A nanobody against the PadR C-terminal domain from Bacillaceae

The target is a PadR-type transcription regulator C-terminal domain-containing protein from Bacillaceae; the chain used here may be a single domain of it. PadR-family proteins are bacterial regulators of gene expression.

Target sequence: MHSSLTFFIFLQNYKQELEGRYNTYVSIEQAISNYKDNSEESLYRLFTLDYGKRTTKAAIEWCDFTLDKLSTKVD

The site lies mostly on helices, with D75 in a loop near the chain's end. Its greasy part is formed by L5, F8, I9, L67 and V74. Around this sit the polar Q12, N13, Q16 and S71, the acidic E17, E19, D64, D68 and D75, and one basic residue, K15.

The binder is a nanobody, a single antibody domain that reaches its target mainly through three loops, CDR1 to CDR3. Its residues are numbered sequentially along the chain, not by an antibody scheme.

Starting nanobody: EVQLQASGGGLVQPGGSLRLSCAASGILVSSAILSWYRQAPGKQREVVATILKKGNTAYQDSVEGRFTISRDMAKNTVYLQMNSLKPEDTAVYFCNALRRIGTAEWYWGQGTQVTVSS

The two are predicted to dock like this:
Amino acid sequence: MHSSLTFFIFLQNYKQELEGRYNTYVSIEQAISNYKDNSEESLYRLFTLDYGKRTTKAAIEWCDFTLDKLSTKVD
Amino acid sequence: EVQLQASGGGLVQPGGSLRLSCAASGILVSSAILSWYRQAPGKQREVVATILKKGNTAYQDSVEGRFTISRDMAKNTVYLQMNSLKPEDTAVYFCNALRRIGTAEWYWGQGTQVTVSS
Repeated sequence: MHSSLTFFIFLQNYKQELEGRYNTYVSIEQAISNYKDNSEESLYRLFTLDYGKRTTKAAIEWCDFTLDKLSTKVD
Repeated sequence: EVQLQASGGGLVQPGGSLRLSCAASGILVSSAILSWYRQAPGKQREVVATILKKGNTAYQDSVEGRFTISRDMAKNTVYLQMNSLKPEDTAVYFCNALRRIGTAEWYWGQGTQVTVSS
């Protein structure tokens, strides 16, 4: 039986996927900011990226919390 | 300051073996969850093996039976014994530590290159 450990490995890998997503959002945000395009359209793109960053960060934090809890339960 | 130093990578033929080492300082390997990750070119980083604080181990399906994670408390070092190596195991290998002091803290080592090629 490895269900808790299997889920642990799954979450470790899921966190890697989320960190990749987060880094992508940061890179796009940086590129948009570097152009200094002050258009209203550019501003709304930054709002959308900010939403993606925040929700992805929250999911990463959930992975950290859950991995920490699993580590105390399976140990 | 926590530092993790991975070493032991190299070039091996398919079917060969390598042993990676991750020397830890500023953190006791007994007080953390230690993992080996790998990242092949153009691919997402993935976990291959984890050892829990009490010594229980877990492995990615593709390496189970071939790789063994272990640790030496006296040397404060974590190992990855890699047997029956395949070309798809070619990657940079990283060690990682998760320690809880109030909140979870994650520490990464520098990578060591493993190349499996004929």

In the starting model, I33 (CDR1) and L52 and A58 (CDR2) covered the greasy patch. T50 and S35 hydrogen-bonded to the target's Q12, K53 and K54 held D75, and in CDR3 R100 paired with D68 while W106 met D64 and L67. Framework residues, V47 among them, lined the edge near Q12 to E17.

All structures here are computer models, and whether a substitution helped, hurt or did nothing was likewise computed, not measured. Each mutant was built on the incumbent, the best design so far, and compared with it.

1. With I33→T in CDR1, the affinity of the binder for the target was predicted to stay about where it was. I33 had rested against the target's F8 and S71; T33 kept F8 but let go of S71, while the framework's Q44 picked up contact with Q16. Threonine is smaller and more polar, and the remaining contact with F8 was perhaps enough. The incumbent stayed as it was.

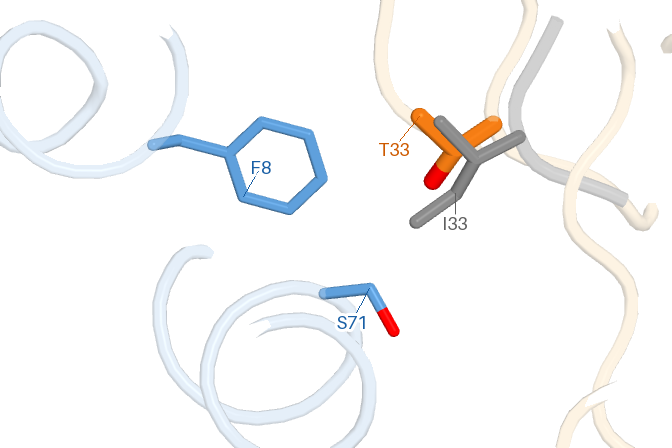
Close-up of I33→T, with target residues F8 and S71. Only one of the repeated predictions is pictured each time, with dashes for its possible hydrogen bonds; a bond that most other predictions lack is treated as absent in the text.

2. The short version for L52→Y + K54→D + T57→L, all in CDR2: likely much worse binding. L52 had lain against the target's L5 and V74, K54 had held D75 through a hydrogen bond to its backbone, and T57 had only grazed L5. The mutant's placement could not be modelled with confidence, so its new contacts are unknown. Putting an acidic residue near D75 may have added repulsion, but the three changes cannot be separated. The incumbent was kept.

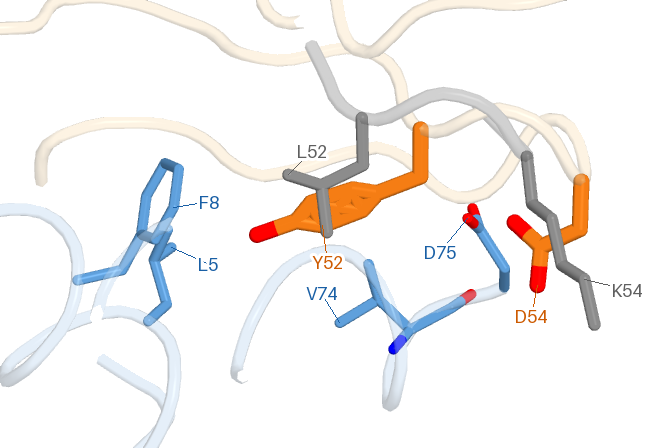
Close-up of L52→Y and K54→D, with target residues L5, F8, V74 and D75.

3. Carrying A58→R in CDR2, the complex with the target was predicted to be less stable than the incumbent. A58 is a small residue that had nestled against the target's L5 and I9. No reliable placement emerged for the mutant. A long, charged arginine probably suits a snug, greasy spot poorly. The incumbent did not change.

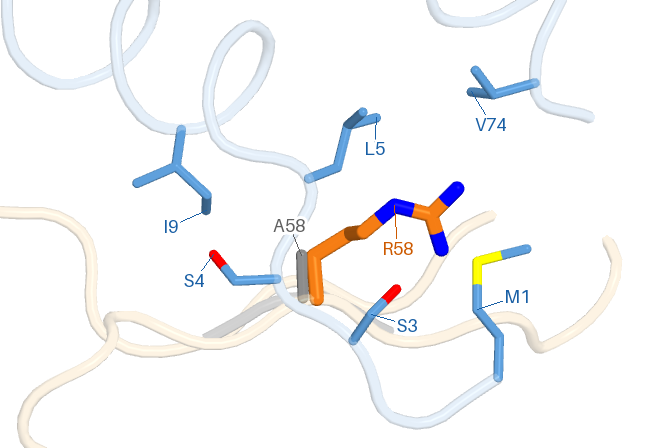
Close-up of A58→R, with target residues M1, S3, S4, L5, I9 and V74.

4. With T50→F + L52→I in CDR2 + R100→G in CDR3, the affinity of the binder for the target was predicted to fall sharply. T50 had touched the target's F8 and hydrogen-bonded to Q12, L52 had covered L5 and V74, and R100 had formed a salt bridge with D68. The model gave no trustworthy placement for the mutant. Glycine has no side chain with which to keep the charge pairing, which may be part of the loss; the shares of the three are unknown. The incumbent carried on.

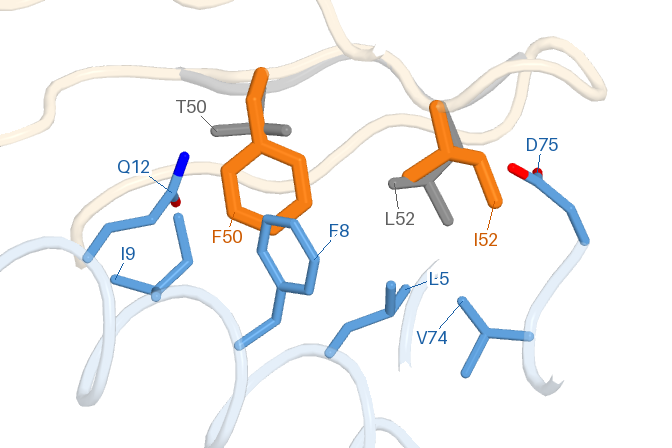
Close-up of T50→F and L52→I, with the variant laid onto the earlier design's pose and target residues L5, F8, I9, Q12, V74 and D75.

5. The short version for K54→R in CDR2: likely no real change. K54 had lain against the target's D75 and hydrogen-bonded to its backbone, and R54 did both as well. Lysine and arginine are both long and positively charged, which probably explains why one could stand in for the other beside an acidic residue. The incumbent, with K54, was retained.

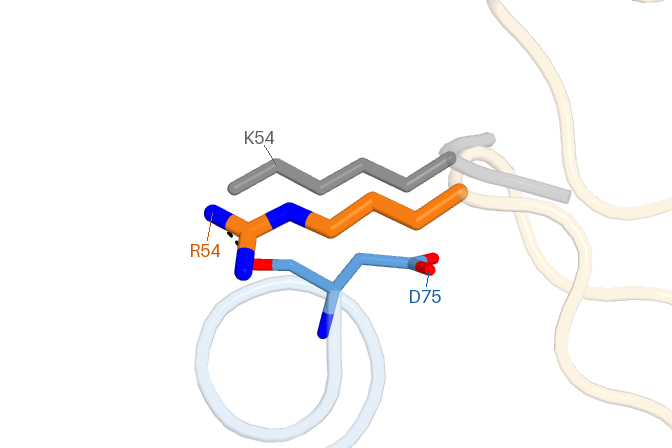
Close-up of K54→R, with target residue D75.

6. Carrying L98→M in CDR3, the complex with the target was predicted to be more stable than the incumbent. The contacts do not explain it. L98 had only brushed the target's L67, and M98 held no lasting contact with the target at all. The one gain was elsewhere, where the framework's Q44 came to rest against Q16. M98 was carried forward in the new incumbent.

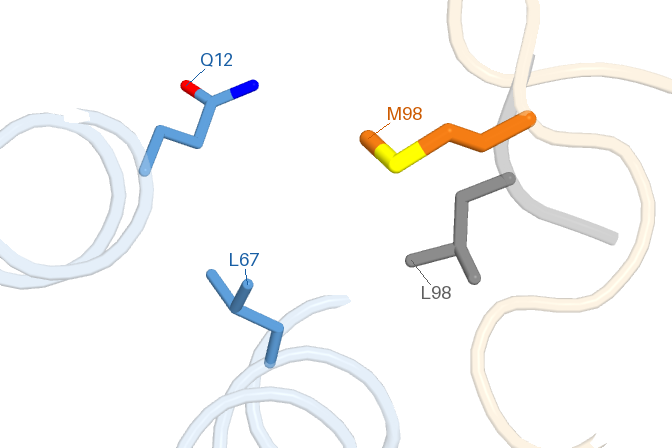
Close-up of L98→M, with target residues Q12 and L67.

7. With K53→R in CDR2 + M98→F + W106→D in CDR3, the affinity of the binder for the target was predicted to rise. K53 had used its backbone to bond with the target's D75; R53 hydrogen-bonded to S71 instead. F98 lay against D64, where M98 had reached nothing steadily. W106 by then had only light contact with K15, E19 and D64, whereas D106 formed a salt bridge with K15, despite sitting near the acidic E19 and D64. That new charge pairing may have helped, though the gain belongs to the trio. All three entered the new incumbent.

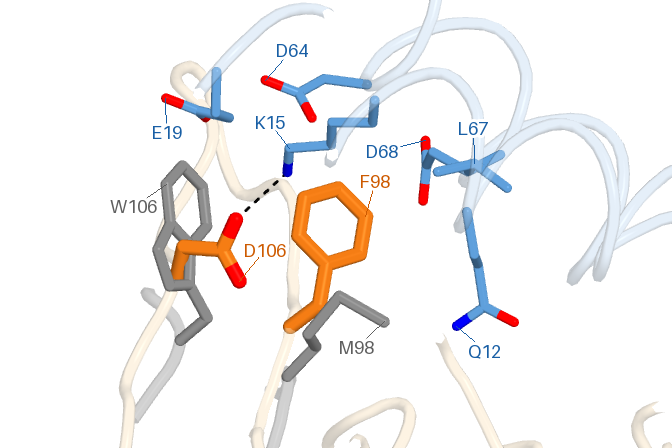
Close-up of W106→D and M98→F, with target residues Q12, K15, E19, D64, L67 and D68.

8. The short version for Y59→F in CDR2: likely no real change. Y59 had made only slight contact with the target's I9, and F59 did the same. The swap removes just a hydroxyl group, which had no recorded bond to the target, so little was probably at stake. Y59 stayed in the incumbent.

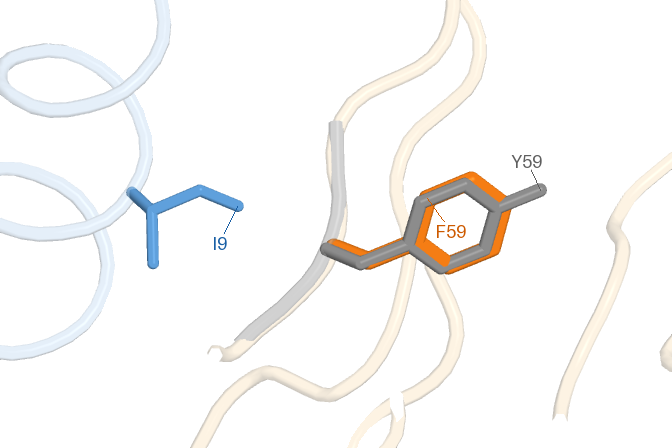
Close-up of Y59→F, with target residue I9.

9. Carrying N56→R in CDR2, the complex with the target was predicted to be more stable than the incumbent. N56 had merely skimmed the target's V74 and D75. R56 lay along L5 and D75, its side chain hydrogen-bonded to the backbone of V74, and its own backbone bonded to D75. The backbones of R53 and K54 also bonded to D75, while T50 lost its contact with F8. Arginine's length and positive charge plausibly suit this spot beside an acidic residue. R56 joined the new incumbent.

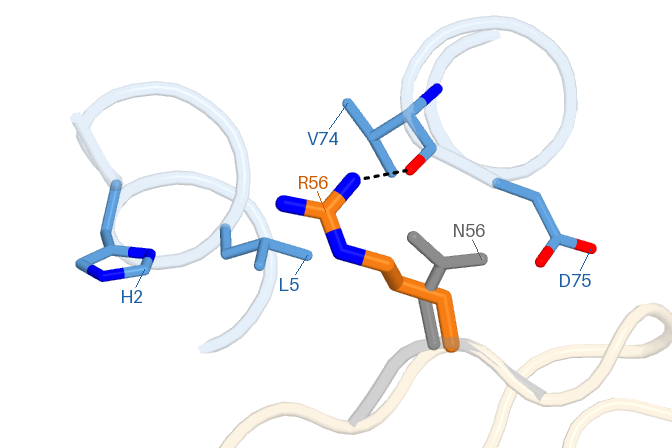
Close-up of N56→R, with target residues H2, L5, V74 and D75.

10. With L52→T in CDR2, the affinity of the binder for the target was predicted to fall sharply. L52 had covered the target's F8, S71, V74 and D75. T52 touched L5, V74 and D75 and hydrogen-bonded to D75, but abandoned F8 and S71. Nearby, R53 lost its salt bridge with D68 and its bond to S71. A few contacts appeared elsewhere, including one from Y37 to Q12. The smaller, more polar threonine probably filled the greasy patch less well. The incumbent stood.

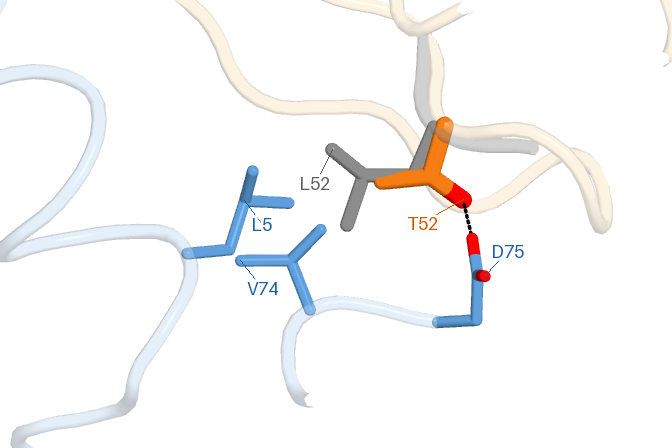
Close-up of L52→T, with the old binder laid onto the new pose and target residues L5, V74 and D75.

11. The short version for T50→D + G55→P in CDR2 + R100→E in CDR3: likely much worse binding. T50 had hydrogen-bonded to the target's Q12, G55 had just touched D75, and R100 had rested against F65 and D68. No dependable placement was modelled for the mutant. E100 would put a negative charge where a positive one had faced D68, a likely source of repulsion, but the combination hides each share. The incumbent was unchanged.

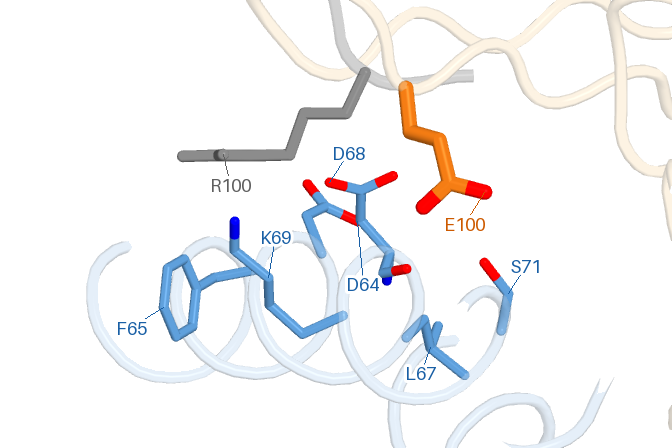
Close-up of R100→E, with the variant laid onto the earlier design's pose and target residues D64, F65, L67, D68, K69 and S71.

12. Carrying I33→F in CDR1 + F98→Y + D106→A in CDR3, the complex with the target was predicted to be less stable than the incumbent. F33 kept I33's contacts with the target's F8 and S71. Y98 only skimmed K15, D64 and D68, where F98 had lain firmly against D64. A106 reached nothing steadily, so D106's salt bridge with K15 was gone, as was R53's with D68. Loss of charge pairing is a plausible cause, though the edits were not tested apart. The incumbent held.

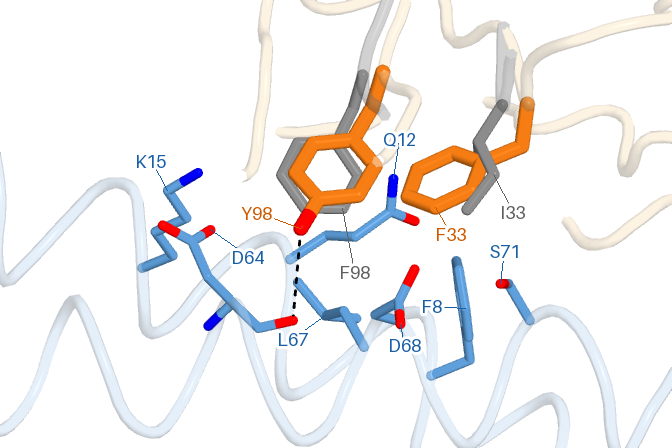
Close-up of I33→F and F98→Y, with target residues F8, Q12, K15, D64, L67, D68 and S71.

13. With L52→K in CDR2, the affinity of the binder for the target was predicted to fall sharply. K52 stayed against the target's F8 and S71 but lost L52's contact with V74 and D75. Around it, the backbones of R53 and K54 let go of D75, and R56 lost its bond to the backbone of V74. T50 gained contact with F8 and Q12. A charged lysine is probably a poor match for the greasy surface that leucine had covered. The incumbent remained.

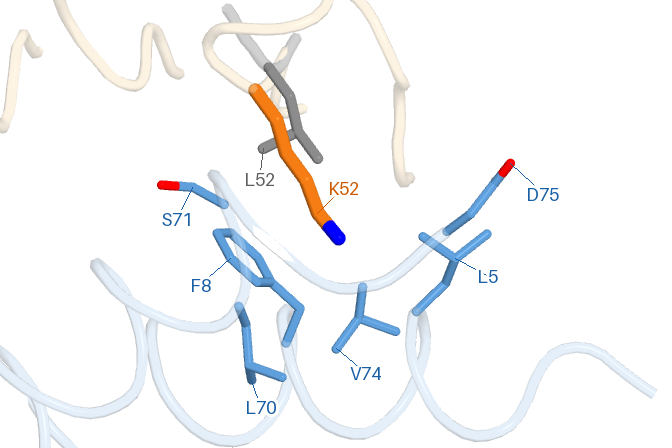
Close-up of L52→K, with target residues L5, F8, L70, S71, V74 and D75.

14. The short version for A58→G in CDR2 + F98→L + D106→W in CDR3: likely much worse binding. G58 only grazed the target's L5 and I9, which A58 had covered. L98 moved from D64 to F8, and W106 rested against D64 and L67 in place of D106's salt bridge with K15. R45 gained a salt bridge with E19, but L52 lost F8 and S71. Giving up the charge pairing with K15 may have contributed; the edits' shares are unknown. The incumbent was kept.

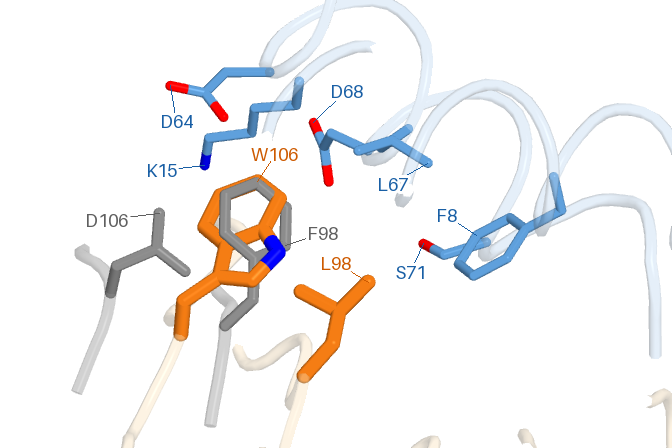
Close-up of F98→L and D106→W, with target residues F8, K15, D64, L67, D68 and S71.

15. Carrying L52→M in CDR2, the complex with the target was predicted to be about as stable as the incumbent. M52 touched the same target residues as L52: F8, S71, V74 and D75. Both side chains are greasy, flexible and similar in size, which probably let methionine take over the same role. With no clear gain, L52 stayed in the incumbent.

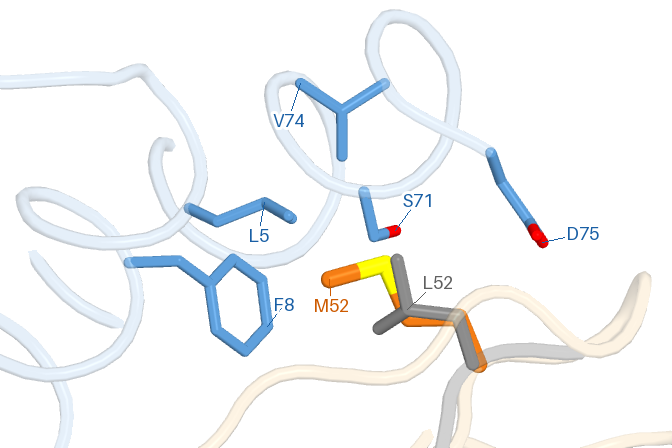
Close-up of L52→M, with target residues L5, F8, S71, V74 and D75.

16. With L52→S + A58→R in CDR2 + R100→H in CDR3, the affinity of the binder for the target was predicted to fall sharply. S52 kept only a hydrogen bond to the target's D75. R58 lay against L5, F8 and I9 and formed a salt bridge with D75, and H100 touched D64 and D68 instead of F65 and D68. R53 lost its links to D68, S71 and D75. Small, polar serine probably left the greasy patch poorly covered, though the loss is shared among three edits. The incumbent did not change.

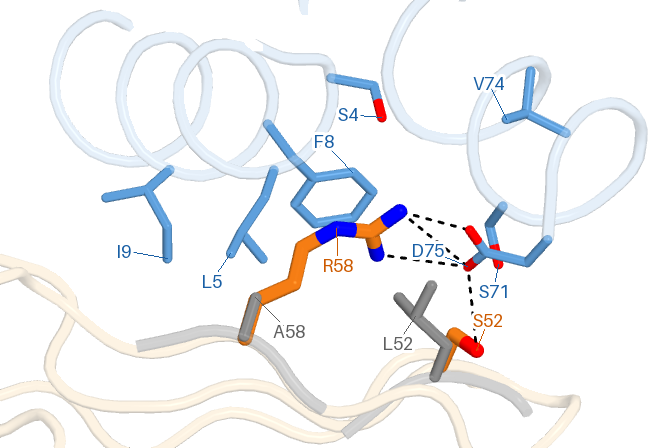
Close-up of A58→R and L52→S, with target residues S4, L5, F8, I9, S71, V74 and D75.

17. The short version for I33→W in CDR1 + T50→Y + G55→Y in CDR2: likely much worse binding. I33 had rested against the target's F8 and S71, T50 had hydrogen-bonded to Q12, and G55 had just reached D75. The mutant's position on the target could not be modelled reliably. Three bulky aromatic rings may have crowded the interface, but nothing shows which mattered most. The incumbent continued.

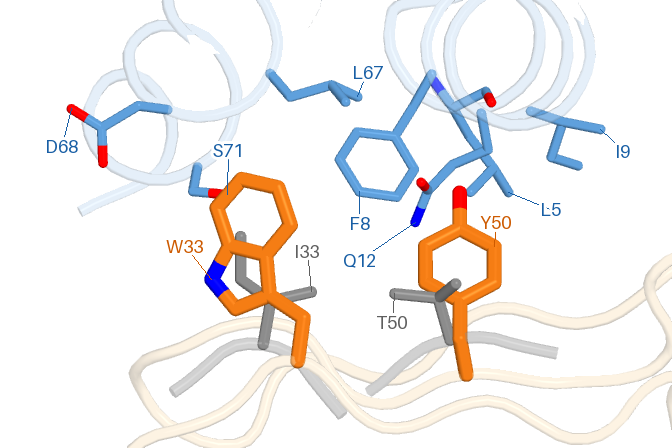
Close-up of I33→W and T50→Y, with target residues L5, F8, I9, Q12, L67, D68 and S71.

18. Carrying R56→Y in CDR2, the complex with the target was predicted to be less stable than the incumbent. Y56 lay against the target's M1, V74 and D75, but R56's hydrogen bonds to V74 and D75 were gone. The backbones of R53 and K54 also released D75. Tyrosine has no positive charge to offer an acidic neighbor, which may account for part of the drop. R56 stayed.

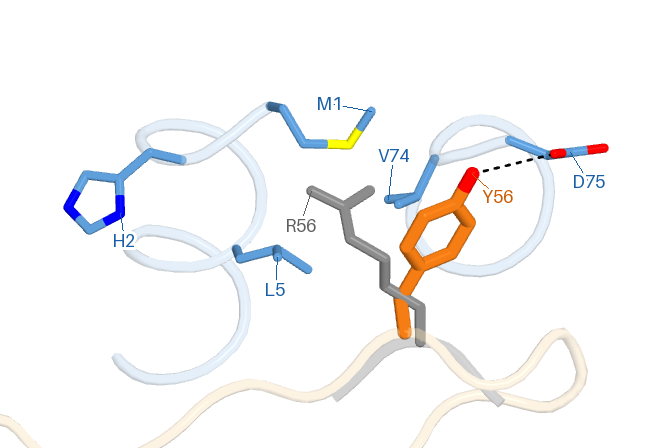
Close-up of R56→Y, with target residues M1, H2, L5, V74 and D75.

19. With T50→R + L52→F in CDR2 + D106→P in CDR3, the affinity of the binder for the target was predicted to fall sharply. T50 had hydrogen-bonded to the target's Q12, L52 had covered F8, S71, V74 and D75, and D106 had paired with K15. No believable placement was found for the mutant. Proline cannot supply the negative charge that had met K15, a possible factor among three inseparable changes. The incumbent was not replaced.

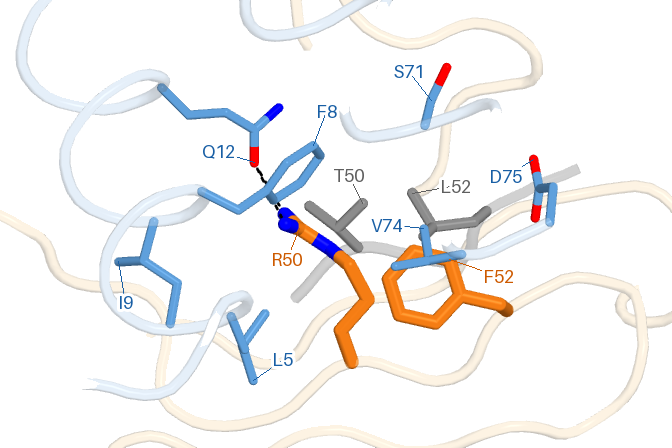
Close-up of L52→F and T50→R, with target residues L5, F8, I9, Q12, S71, V74 and D75.

The overall best was therefore the mutant from paragraph 9. It differs from the start by K53→R, N56→R, L98→F (by way of methionine) and W106→D, and its predicted binding is far better than the starting design's.

Final nanobody: EVQLQASGGGLVQPGGSLRLSCAASGILVSSAILSWYRQAPGKQREVVATILRKGRTAYQDSVEGRFTISRDMAKNTVYLQMNSLKPEDTAVYFCNAFRRIGTAEDYWGQGTQVTVSS

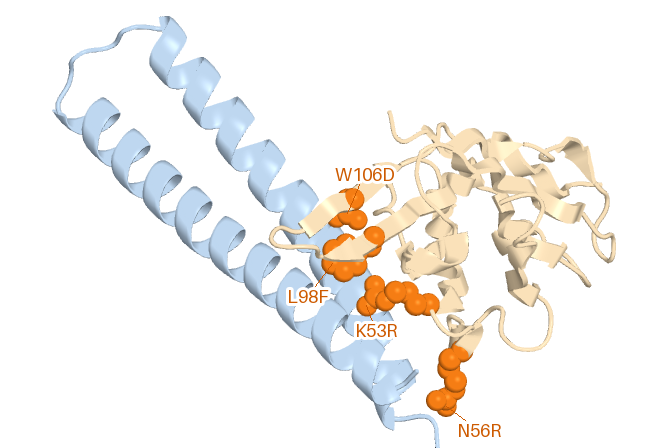
The whole final complex, with the target in pale blue, the binder in pale orange and the side chains that differ from the start as orange spheres.

What this target wants from a binder, so far as the predictions go, is a greasy center with matched charges around it. Position 52 is the clearest case. Leucine or methionine is favored over the target's F8, S71 and V74, while threonine and lysine each cost a great deal on their own. Serine, isoleucine, phenylalanine and tyrosine also fared badly there, but only in company. Position 58 favors small alanine beside L5 and I9: arginine hurt alone, and glycine was tried only within a losing trio.

The acidic residues call for positive charge. Arginine at 56 is favored over both asparagine and tyrosine, next to D75 and V74. Lysine and arginine looked interchangeable at 54. Arginine at 53 came in with a winning trio and reaches D68 and S71. Keeping arginine at 100, near D68, is the safer choice, since glycine, glutamate and histidine all appeared in mutants that lost heavily, though never alone.

At 106, aspartate can pair with K15, the one basic residue in the site. Alanine, tryptophan and proline there all accompanied losses, again with other edits. At 98, methionine improved on leucine for no visible reason, and phenylalanine came in with a further gain.

Threonine at 50, bonded to Q12, is best left alone, as every mutant that replaced it did much worse, always with other changes. Position 33 looks more tolerant: threonine was neutral in the starting design, whereas phenylalanine and tryptophan were seen only in losing combinations. Overall, the predictions favor avoiding polar or charged side chains at 52, bulk at 58 and negative charge facing D68 or D75.